# Designing an antibody around an exposed arginine

An arginine on a β-strand of the bacterial nucleoside diphosphate kinase regulator sits in the middle of our site, with loops from both antibody chains closing around it. We follow an antibody Fv as a script mutates it, each trial starting from the best design so far, the parent. Every structure and binding outcome here comes from computation, not from experiment.

Target: MQALPSLVLTSKDEERLGALLHHGYRGDLRGCSPAVLDFLSKELARADVVDPRRVPPDVVTMNSRVLYSDDQRGIRREVTLVYPGAEKNGQGKISVLSSLGSALIGLSEGQSLSWLLPDEPWRTVSVHAVTYQPEASGRFAM

Starting Fv: VH: EVQLVESGGGLMRPGGSLKLSCAASGFTFSDHGMSWVRQTPEKRLEWVAYIFHDGSIKYYADTEKGRFTISRDNAKNTLYLQLSSLKIEDTAMYYCVRQPVKSDHMDYWGQGTSVTVSS VL: DIKMTQSPSSMYASLGERVTFTCKASQDIIKLVSWFQQRPGKSPKTLIYRSDKLEDGVPSRFSGSGSGQDYSLTISSLEYEDMGVYFCLQDQAYPYTFGGGTKLELK

Computed backbone of the complex, before any changes:
């Protein structure tokens, strides 16, 4: 069994994601997958929580732009990780409640994660670069 | 010191088989994906195959699909390429190429091993 | 498959000149381009990755740039040891594909 990668969350993201999960479990979010909610809840529970002003710049935080590989498909893509609803405001944005988005949050450059959700194929992603991180750019309110 | 040393090339007739090896040293082999890249007599570079760092995922060039098999033995720090049903157009210098998981680029090339296929 | 086009196939330059190689991709490859140098009789050597990142140990006279479909490699002041063939590679998606190369010769 392969060890899970260390996850890092800012205290702001942990608080906001916690609130998001609460609304999802109550059925307040349209189109929300129970499997993704359970997966993300487990990831939040195991993450190291740090001050937004001290998060390493290579950590995928909310609103970060990430270069990753979909290792099962053999392709590299760049996406911005956003809260639900914001993905409709621009190309290349994905919701943290998507299968991919829930896997990326809290990973650092050089880390890989493999996961299997119900009725979905086995997936592996690798993070190669955090090309924009709000915290590294001094933007702590995003 | 990083080293990649290919071996197993030679002169073959069409239809033959050959197994190339690449011995790796000076770095953590299991932290790296690996590719085979060949250089034709016309000096063109062609990617042939890739294997993920743990061996779980493999890719092949379309023209080589089904004839070649990439494999690795992380305990022995060795990459392999099994060439089968050789054709004259497989004549090339075959390079072992390292791809770190973090940077995900071809960062170091071996010295190459020569494969010649002629009737 | 993503096609990489390098032109010209040969170029001539004098010592000390600025030399620029170009490479065009058939689609946007989000800066996932590597550049390699092959000196006569040697295996290829990585110079640049992700369009503009210099590989450790490569002299600072080498630089890369570009985005979208258009990429370049520049030698700021040509030295004798820079003679050889220069290749680009897209590494956005398998199958990985190389350009045809540009041979640099002394004028």
């Amino acid at each position: 069994m392969q060890a899970l990668p260390s996850l890092v969350l800012t205290s702001k993201d942990e608080e906001r994601l916690g609130a998001l999960l609460h609304h999802g479990y109550r059925g307040d979010l349209r189109g929300c997958s129970p499997a993704v909610l359970d997966f993300l809840s487990k990831e939040l529970a195991r993450a190291d929580v740090v001050d937004p002003r001290r998060v390493p710049p290579d950590v995928v935080t909310m609103n970060s732009r990430v270069l990753y590989s979909d290792d099962q498909r053999g392709i590299r893509r760049e996406v911005t990780l956003v809260y639900p609803g914001a993905e409709k405001n621009g190309q290349g944005k994905i919701s943290v409640l998507s299968s991919l988005g829930s896997a990326l949050i809290g990973l650092s450059e050089g880390q890989s994660l493999s996961w299997l959700l119900p009725d979905e194929p086995w997936r592996t992603v690798s993070v190669h670069a955090v090309t924009y991180q709000p915290e590294a750019s001094g933007r702590f309110a995003m | 010191e990083v080293q990649l040393v290919e071996s197993g090339g030679g002169l073959m007739r069409p239809g033959g088989s050959l197994k190339l090896s690449c011995a790796a040293s000076g770095f953590t082999f299991s932290d790296h994906g690996m590719s085979w890249v060949r250089q034709t007599p016309e000096k063109r570079l062609e990617w042939v195959a890739y294997i993920f760092h743990d061996g779980s995922i493999k890719y092949y060039a379309d023209t080589e699909k089904g004839r070649f098999t990439i494999s690795r033995d992380n305990a022995k720090n060795t990459l392999y390429l099994q060439l089968s049903s050789l054709k004259i157009e497989d004549t090339a210098m075959y390079y072992c190429v390292r791809q770190p998981v973090k940077s995900d680029h071809m960062d170091y090339w071996g010295q190459g091993t020569s494969v010649t296929v002629s009737s | 498959d993503i096609k990489m086009t390098q032109s010209p196939s040969s170029m001539y330059a004098s010592l000390g000149e600025r030399v620029t190689f170009t490479c065009k991709a058939s689609q946007d490859i989000i800066k996932l381009v590597s550049w390699f140098q092959q000196r006569p009789g040697k295996s290829p050597k990585t110079l640049i990755y992700r369009s503009d990142k210099l590989e450790d140990g490569v002299p600072s006279r080498f630089s890369g740039s570009g985005s979208g479909q258009d990429y370049s490699l520049t030698i700021s002041s040509l030295e004798y040891e820079d003679m050889g063939v220069y290749f680009c590679l897209q590494d956005q998606a398998y199958p990985y594909t190389f350009g045809g190369g540009t041979k640099l010769e002394l004028k």

Numbering runs sequentially along each chain, without an antibody numbering scheme. Binder residues carry VH or VL, and the rest belong to the target.

That arginine is R76. In the starting model, CDR-L3 pairs with the backbone of its strand at G74 and R76, while VL L32 lies against L67 and R76. CDR-H2 covers the loop around D71, and CDR-H3 reaches E109, G110 and H128.

## Trial 1: VH Y59Q

VH Y59Q is predicted to weaken binding sharply. The CDR-H2 tyrosine hydrogen-bonds to the target backbone from D71 to G74 and rests against R73 and G74. With glutamine, no reliable complex emerges. A flexible amide may be a poor substitute for the ring in this setting, but there are no new contacts to check.

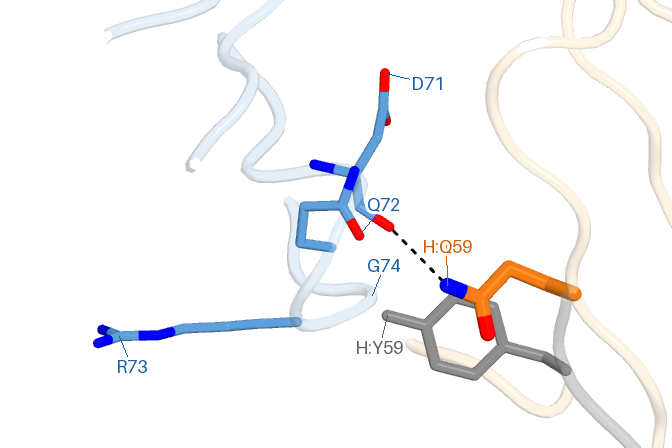
VH Y59Q beside D71, Q72, R73 and G74, with the old side chain gray, the new one orange and target residues blue. These views use one predicted model apiece and draw its polar contacts as dashes; only those that persist from model to model count as bonds in the text.

## Trial 2: VH D104S

With VH D104S, predicted binding is stronger. The CDR-H3 aspartate forms a salt bridge with R76 and a hydrogen bond to H128. Serine gives up both, but hydrogen-bonds to R76 and still sits against H128. Burying a carboxylate is costly, so a small neutral hydroxyl may be the better bargain. This variant becomes the parent.

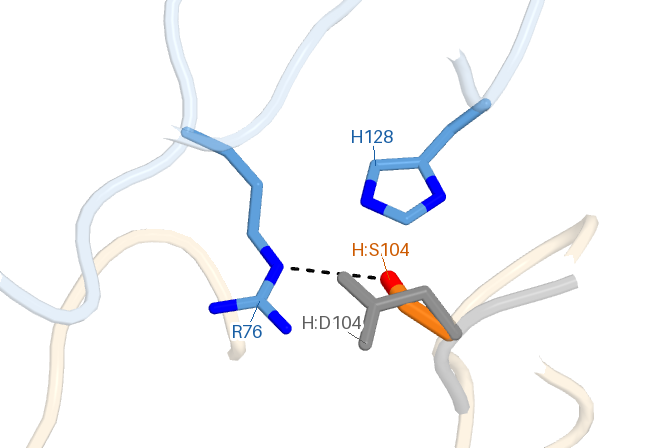
VH D104S with R76 and H128.

## Trial 3: VL D91N

VL D91N is predicted to destabilize the complex. Both residues only graze R76 from CDR-L3, so direct contacts don't explain the loss. Removing a negative charge near the arginine could contribute.

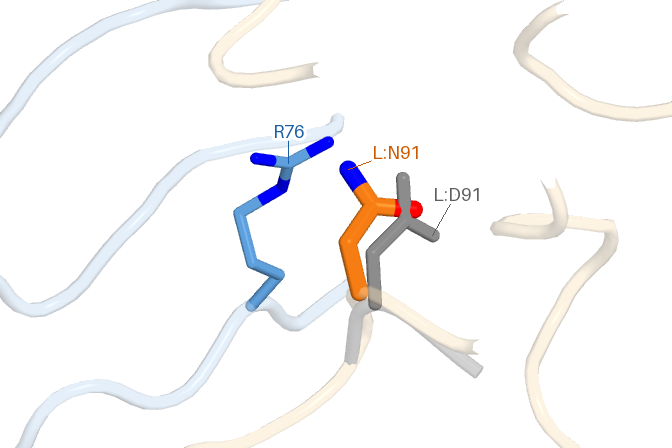
VL D91N next to R76.

## Trial 4: VL Y96R

Predicted binding is essentially unchanged by VL Y96R. The CDR-L3 tyrosine hydrogen-bonds to R76, whereas its replacement brings a second positive charge close by. That looks unfavorable, and the contacts don't reveal why it costs so little. The parent keeps tyrosine.

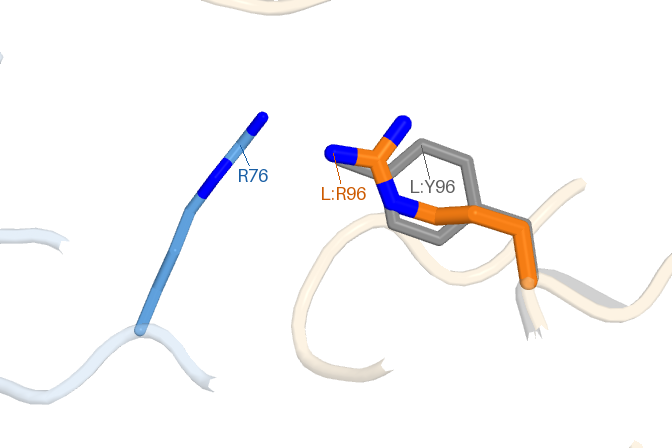
VL Y96R next to R76.

## Trial 5: VH S103G

VH S103G leaves predicted binding about where it was. Serine hardly reaches H128, while glycine makes a backbone-to-backbone hydrogen bond with it. Meanwhile VH K102 loses its own bond to H128, and VH V101 takes over its contact with G110. CDR-H3 seems to trade equivalent contacts, and the mutation is not kept.

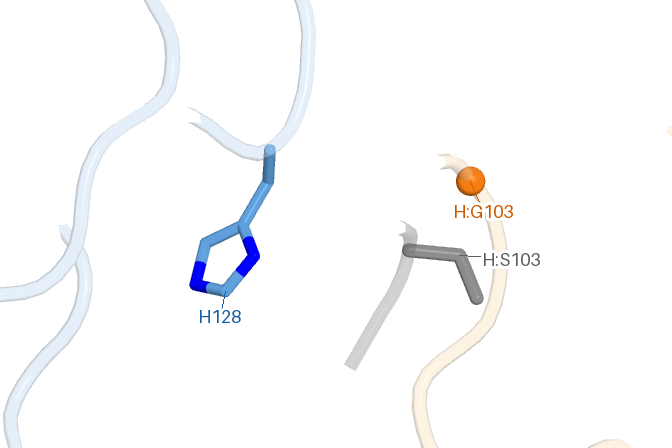
VH S103G beside H128.

## Trial 6: VL A93Y

Predicted binding is far weaker with VL A93Y. Alanine tucks against I75, between the two CDR-L3 residues that pair with the target's backbone. The tyrosine variant has no dependable docked structure, plausibly because such close pairing leaves no room for a ring.

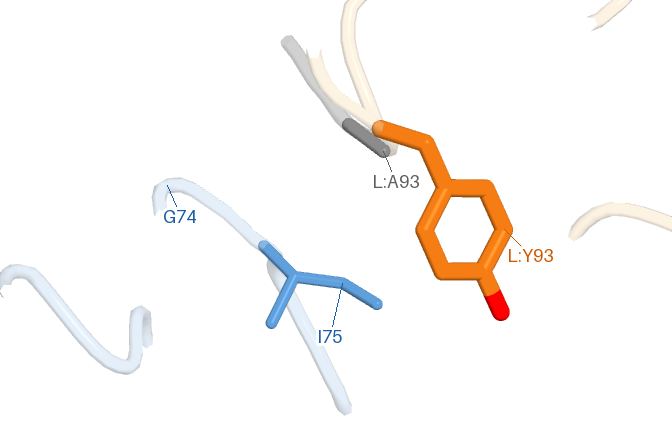
VL A93Y near G74 and I75, with the variant laid onto the parent's pose.

## Trial 7: VH F52D

VH F52D is predicted to weaken binding. The CDR-H2 phenylalanine lies against D71 and T124. Aspartate finds no lasting partner, and VH Y59 loses its hydrogen bond to the G74 backbone. A short, acidic side chain probably offers little to a patch that already holds D71's negative charge.

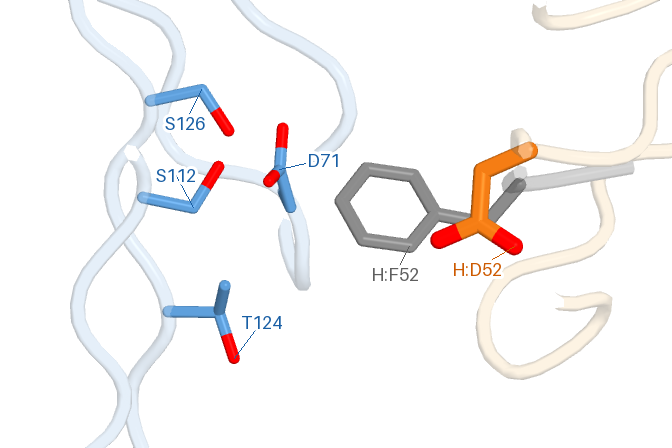
VH F52D with D71, S112, T124 and S126.

## Trial 8: VL L32W

VL L32W is predicted to destabilize the complex severely. Leucine in CDR-L1 nestles against L67 and R76, and with tryptophan the Fv cannot be placed convincingly. The large, rigid indole is likely too much for this space.

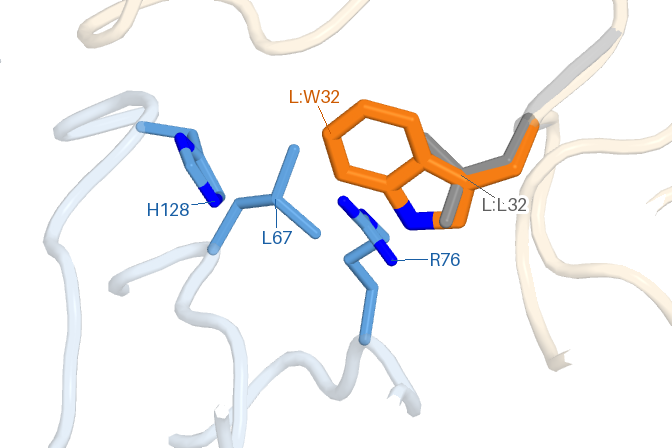
VL L32W near L67, R76 and H128, with the variant laid onto the parent's pose.

## Trial 9: VH S104I, VL L32Q and VL Y94F

Together, VH S104I, VL L32Q and VL Y94F make predicted binding much weaker. They remove the serine hydroxyl that bonds to R76, put a polar group where leucine meets L67, and alter the CDR-L3 residue paired with G74. No trustworthy pose results, and this trial alone cannot divide the blame.

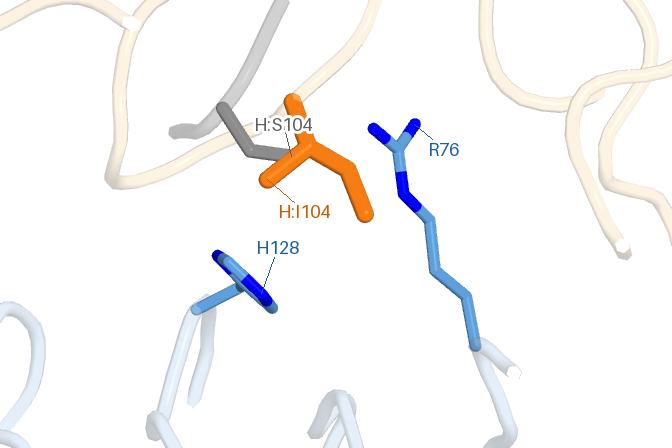
VH S104I with R76 and H128.

## Trial 10: VL Y94F

On its own, VL Y94F is predicted to weaken binding greatly. Phenylalanine preserves both the backbone hydrogen bond and the packing with G74, so the contacts leave this unexplained. Still, losing just this hydroxyl could be enough to account for trial 9.

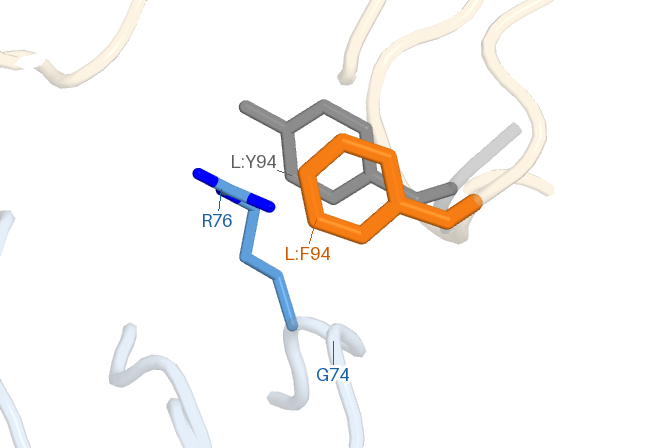
VL Y94F with G74 and R76.

## Trial 11: VH F52K

VH F52K is predicted to strengthen binding. Where phenylalanine simply leans on D71 and T124, lysine forms a salt bridge with D71 and a hydrogen bond to S126. The gain comes despite losing the VH Y59 bond to G74 and a salt bridge between VH K102 and E109. Given the aspartate result, charge complementarity is a reasonable explanation. Lysine is carried forward.

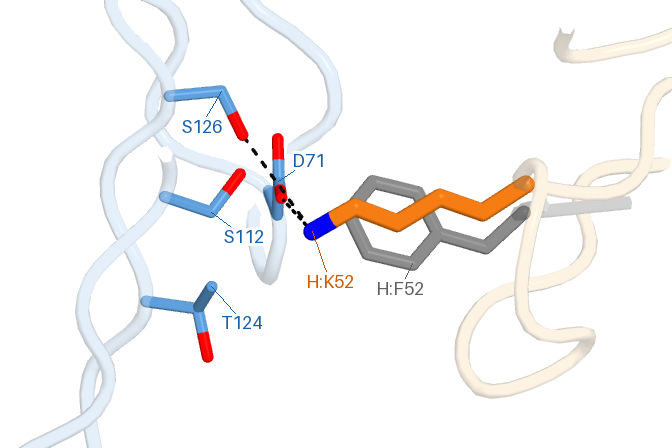
VH F52K with D71, S112, T124 and S126.

## Trial 12: VH K52A

Predicted binding weakens with VH K52A. Alanine loses the links to D71 and S126 and makes no stable contact of its own. This supports the idea that the position benefits from both reach and positive charge, and lysine stays.

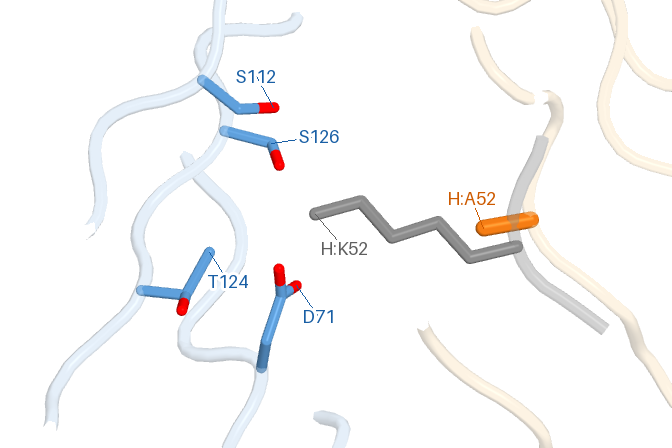
VH K52A with D71, S112, T124 and S126.

## Trial 13: VH S103P, VH S104I and VL Y96R

Combining VH S103P, VH S104I and VL Y96R is predicted to destabilize the complex. Proline makes no consistent contact, isoleucine presses against R76 and H128 without serine's hydrogen bond, and arginine again puts like charges together. The VH K102 bond to H128 and a VL Q92 bond to the R76 backbone also disappear. Stripping R76 of polar partners may be the problem, though no single mutation can be blamed.

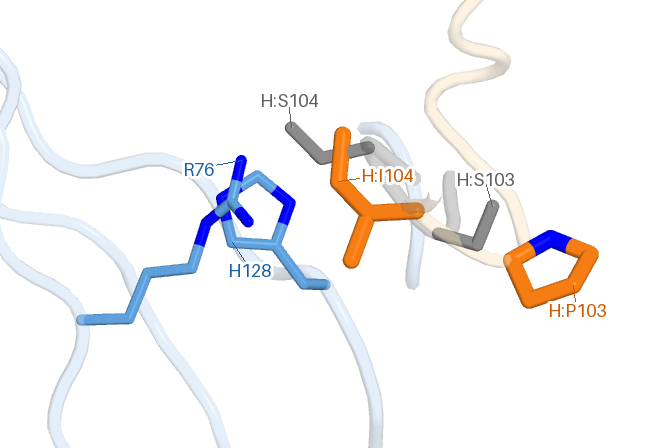
VH S104I and VH S103P with R76 and H128.

## Trial 14: VH S56N, VH Y59S and VL Y94S

Predicted binding is stronger with VH S56N, VH Y59S and VL Y94S. VH position 56 has no persistent target contact before or after. VH S59 gives up tyrosine's contacts with D71 and G74, while VL S94 keeps the backbone bond and packing with G74. Elsewhere, VH K52 gains a hydrogen bond to S112, and VL Y96 gains one to the G74 backbone.

Shrinking two tyrosines together may let their neighbors settle closer, but the credit belongs to the set. Despite trials 1 and 10, neither tyrosine is indispensable. All three mutations enter the parent.

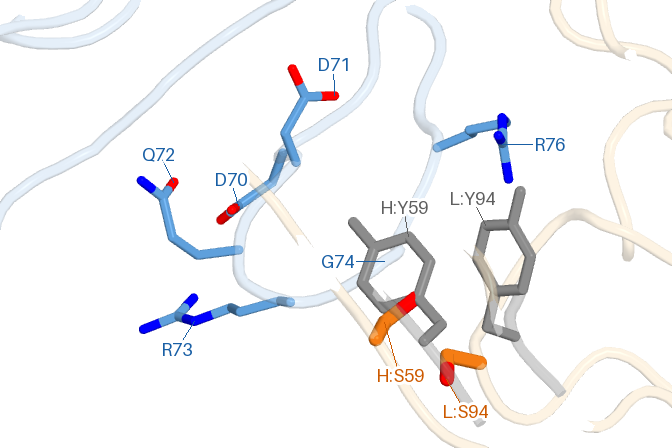
VL Y94S and VH Y59S with D70, D71, Q72, R73, G74 and R76.

## Trial 15: VL L32M

VL L32M makes little difference to predicted binding. Methionine covers L67 and R76 as leucine does, although VL Y96 loses its hydrogen bond to R76. A flexible hydrophobic chain of similar size apparently fits where tryptophan does not. Leucine remains.

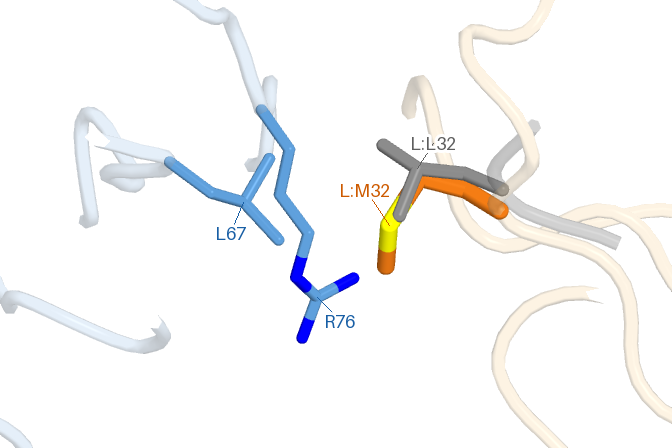
VL L32M against L67 and R76.

## Trial 16: VH S104T, VL L32I and VL D91I

The trio of VH S104T, VL L32I and VL D91I is predicted to weaken binding substantially. Threonine still touches H128 but misses the hydrogen bond to R76, and VL I32 no longer reaches L67. VL I91 retains the backbone bond that aspartate makes to R76 in this parent, but removes the charge. Bonds from VL Q92 to the R76 backbone and from VL Y96 to the G74 backbone are lost too. Three β-branched residues may crowd the arginine, though their separate effects are unknown.

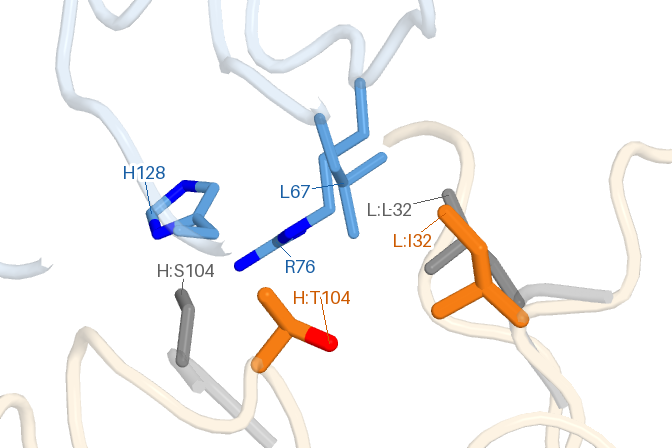
VH S104T and VL L32I with L67, R76 and H128.

## What this target wants

The best design comes from trial 14 and carries VH F52K, S56N, Y59S and D104S, plus VL Y94S. Its interface is modelled with confidence, and its predicted binding is far stronger than that of the starting Fv.

Final Fv: VH: EVQLVESGGGLMRPGGSLKLSCAASGFTFSDHGMSWVRQTPEKRLEWVAYIKHDGNIKSYADTEKGRFTISRDNAKNTLYLQLSSLKIEDTAMYYCVRQPVKSSHMDYWGQGTSVTVSS VL: DIKMTQSPSSMYASLGERVTFTCKASQDIIKLVSWFQQRPGKSPKTLIYRSDKLEDGVPSRFSGSGSGQDYSLTISSLEYEDMGVYFCLQDQASPYTFGGGTKLELK

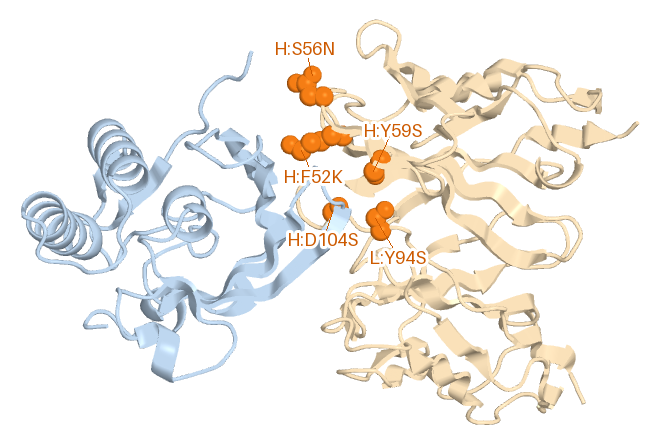
The final complex, with the target pale blue, the binder pale orange and side chains that differ from the start as orange spheres.

The predictions favor surrounding R76 with polar partners: a small hydroxyl at VH 104, aspartate at VL 91 and tyrosine at VL 96, though arginine is tolerated at that last position. VL Q92 and VL S94 pair with the target strand through their backbones, with a small alanine between them. VL 32 suits leucine or methionine against L67.

At the D71 loop, the models prefer a long, positive side chain at VH 52, with VH I57 packing alongside. Serines at VH 59 and VL 94 do well as part of a set with VH N56. VH V101 and K102 hold the edge at E109, G110 and H128, and VL I30 rests on R77.

The predictions argue against large rings at VL 32 and VL 93, aspartate or alanine at VH 52, and combinations that take hydrogen bonds away from R76. Even conservative swaps deserve caution, since VL D91N and VL Y94F both weaken predicted binding with no visible change in their contacts.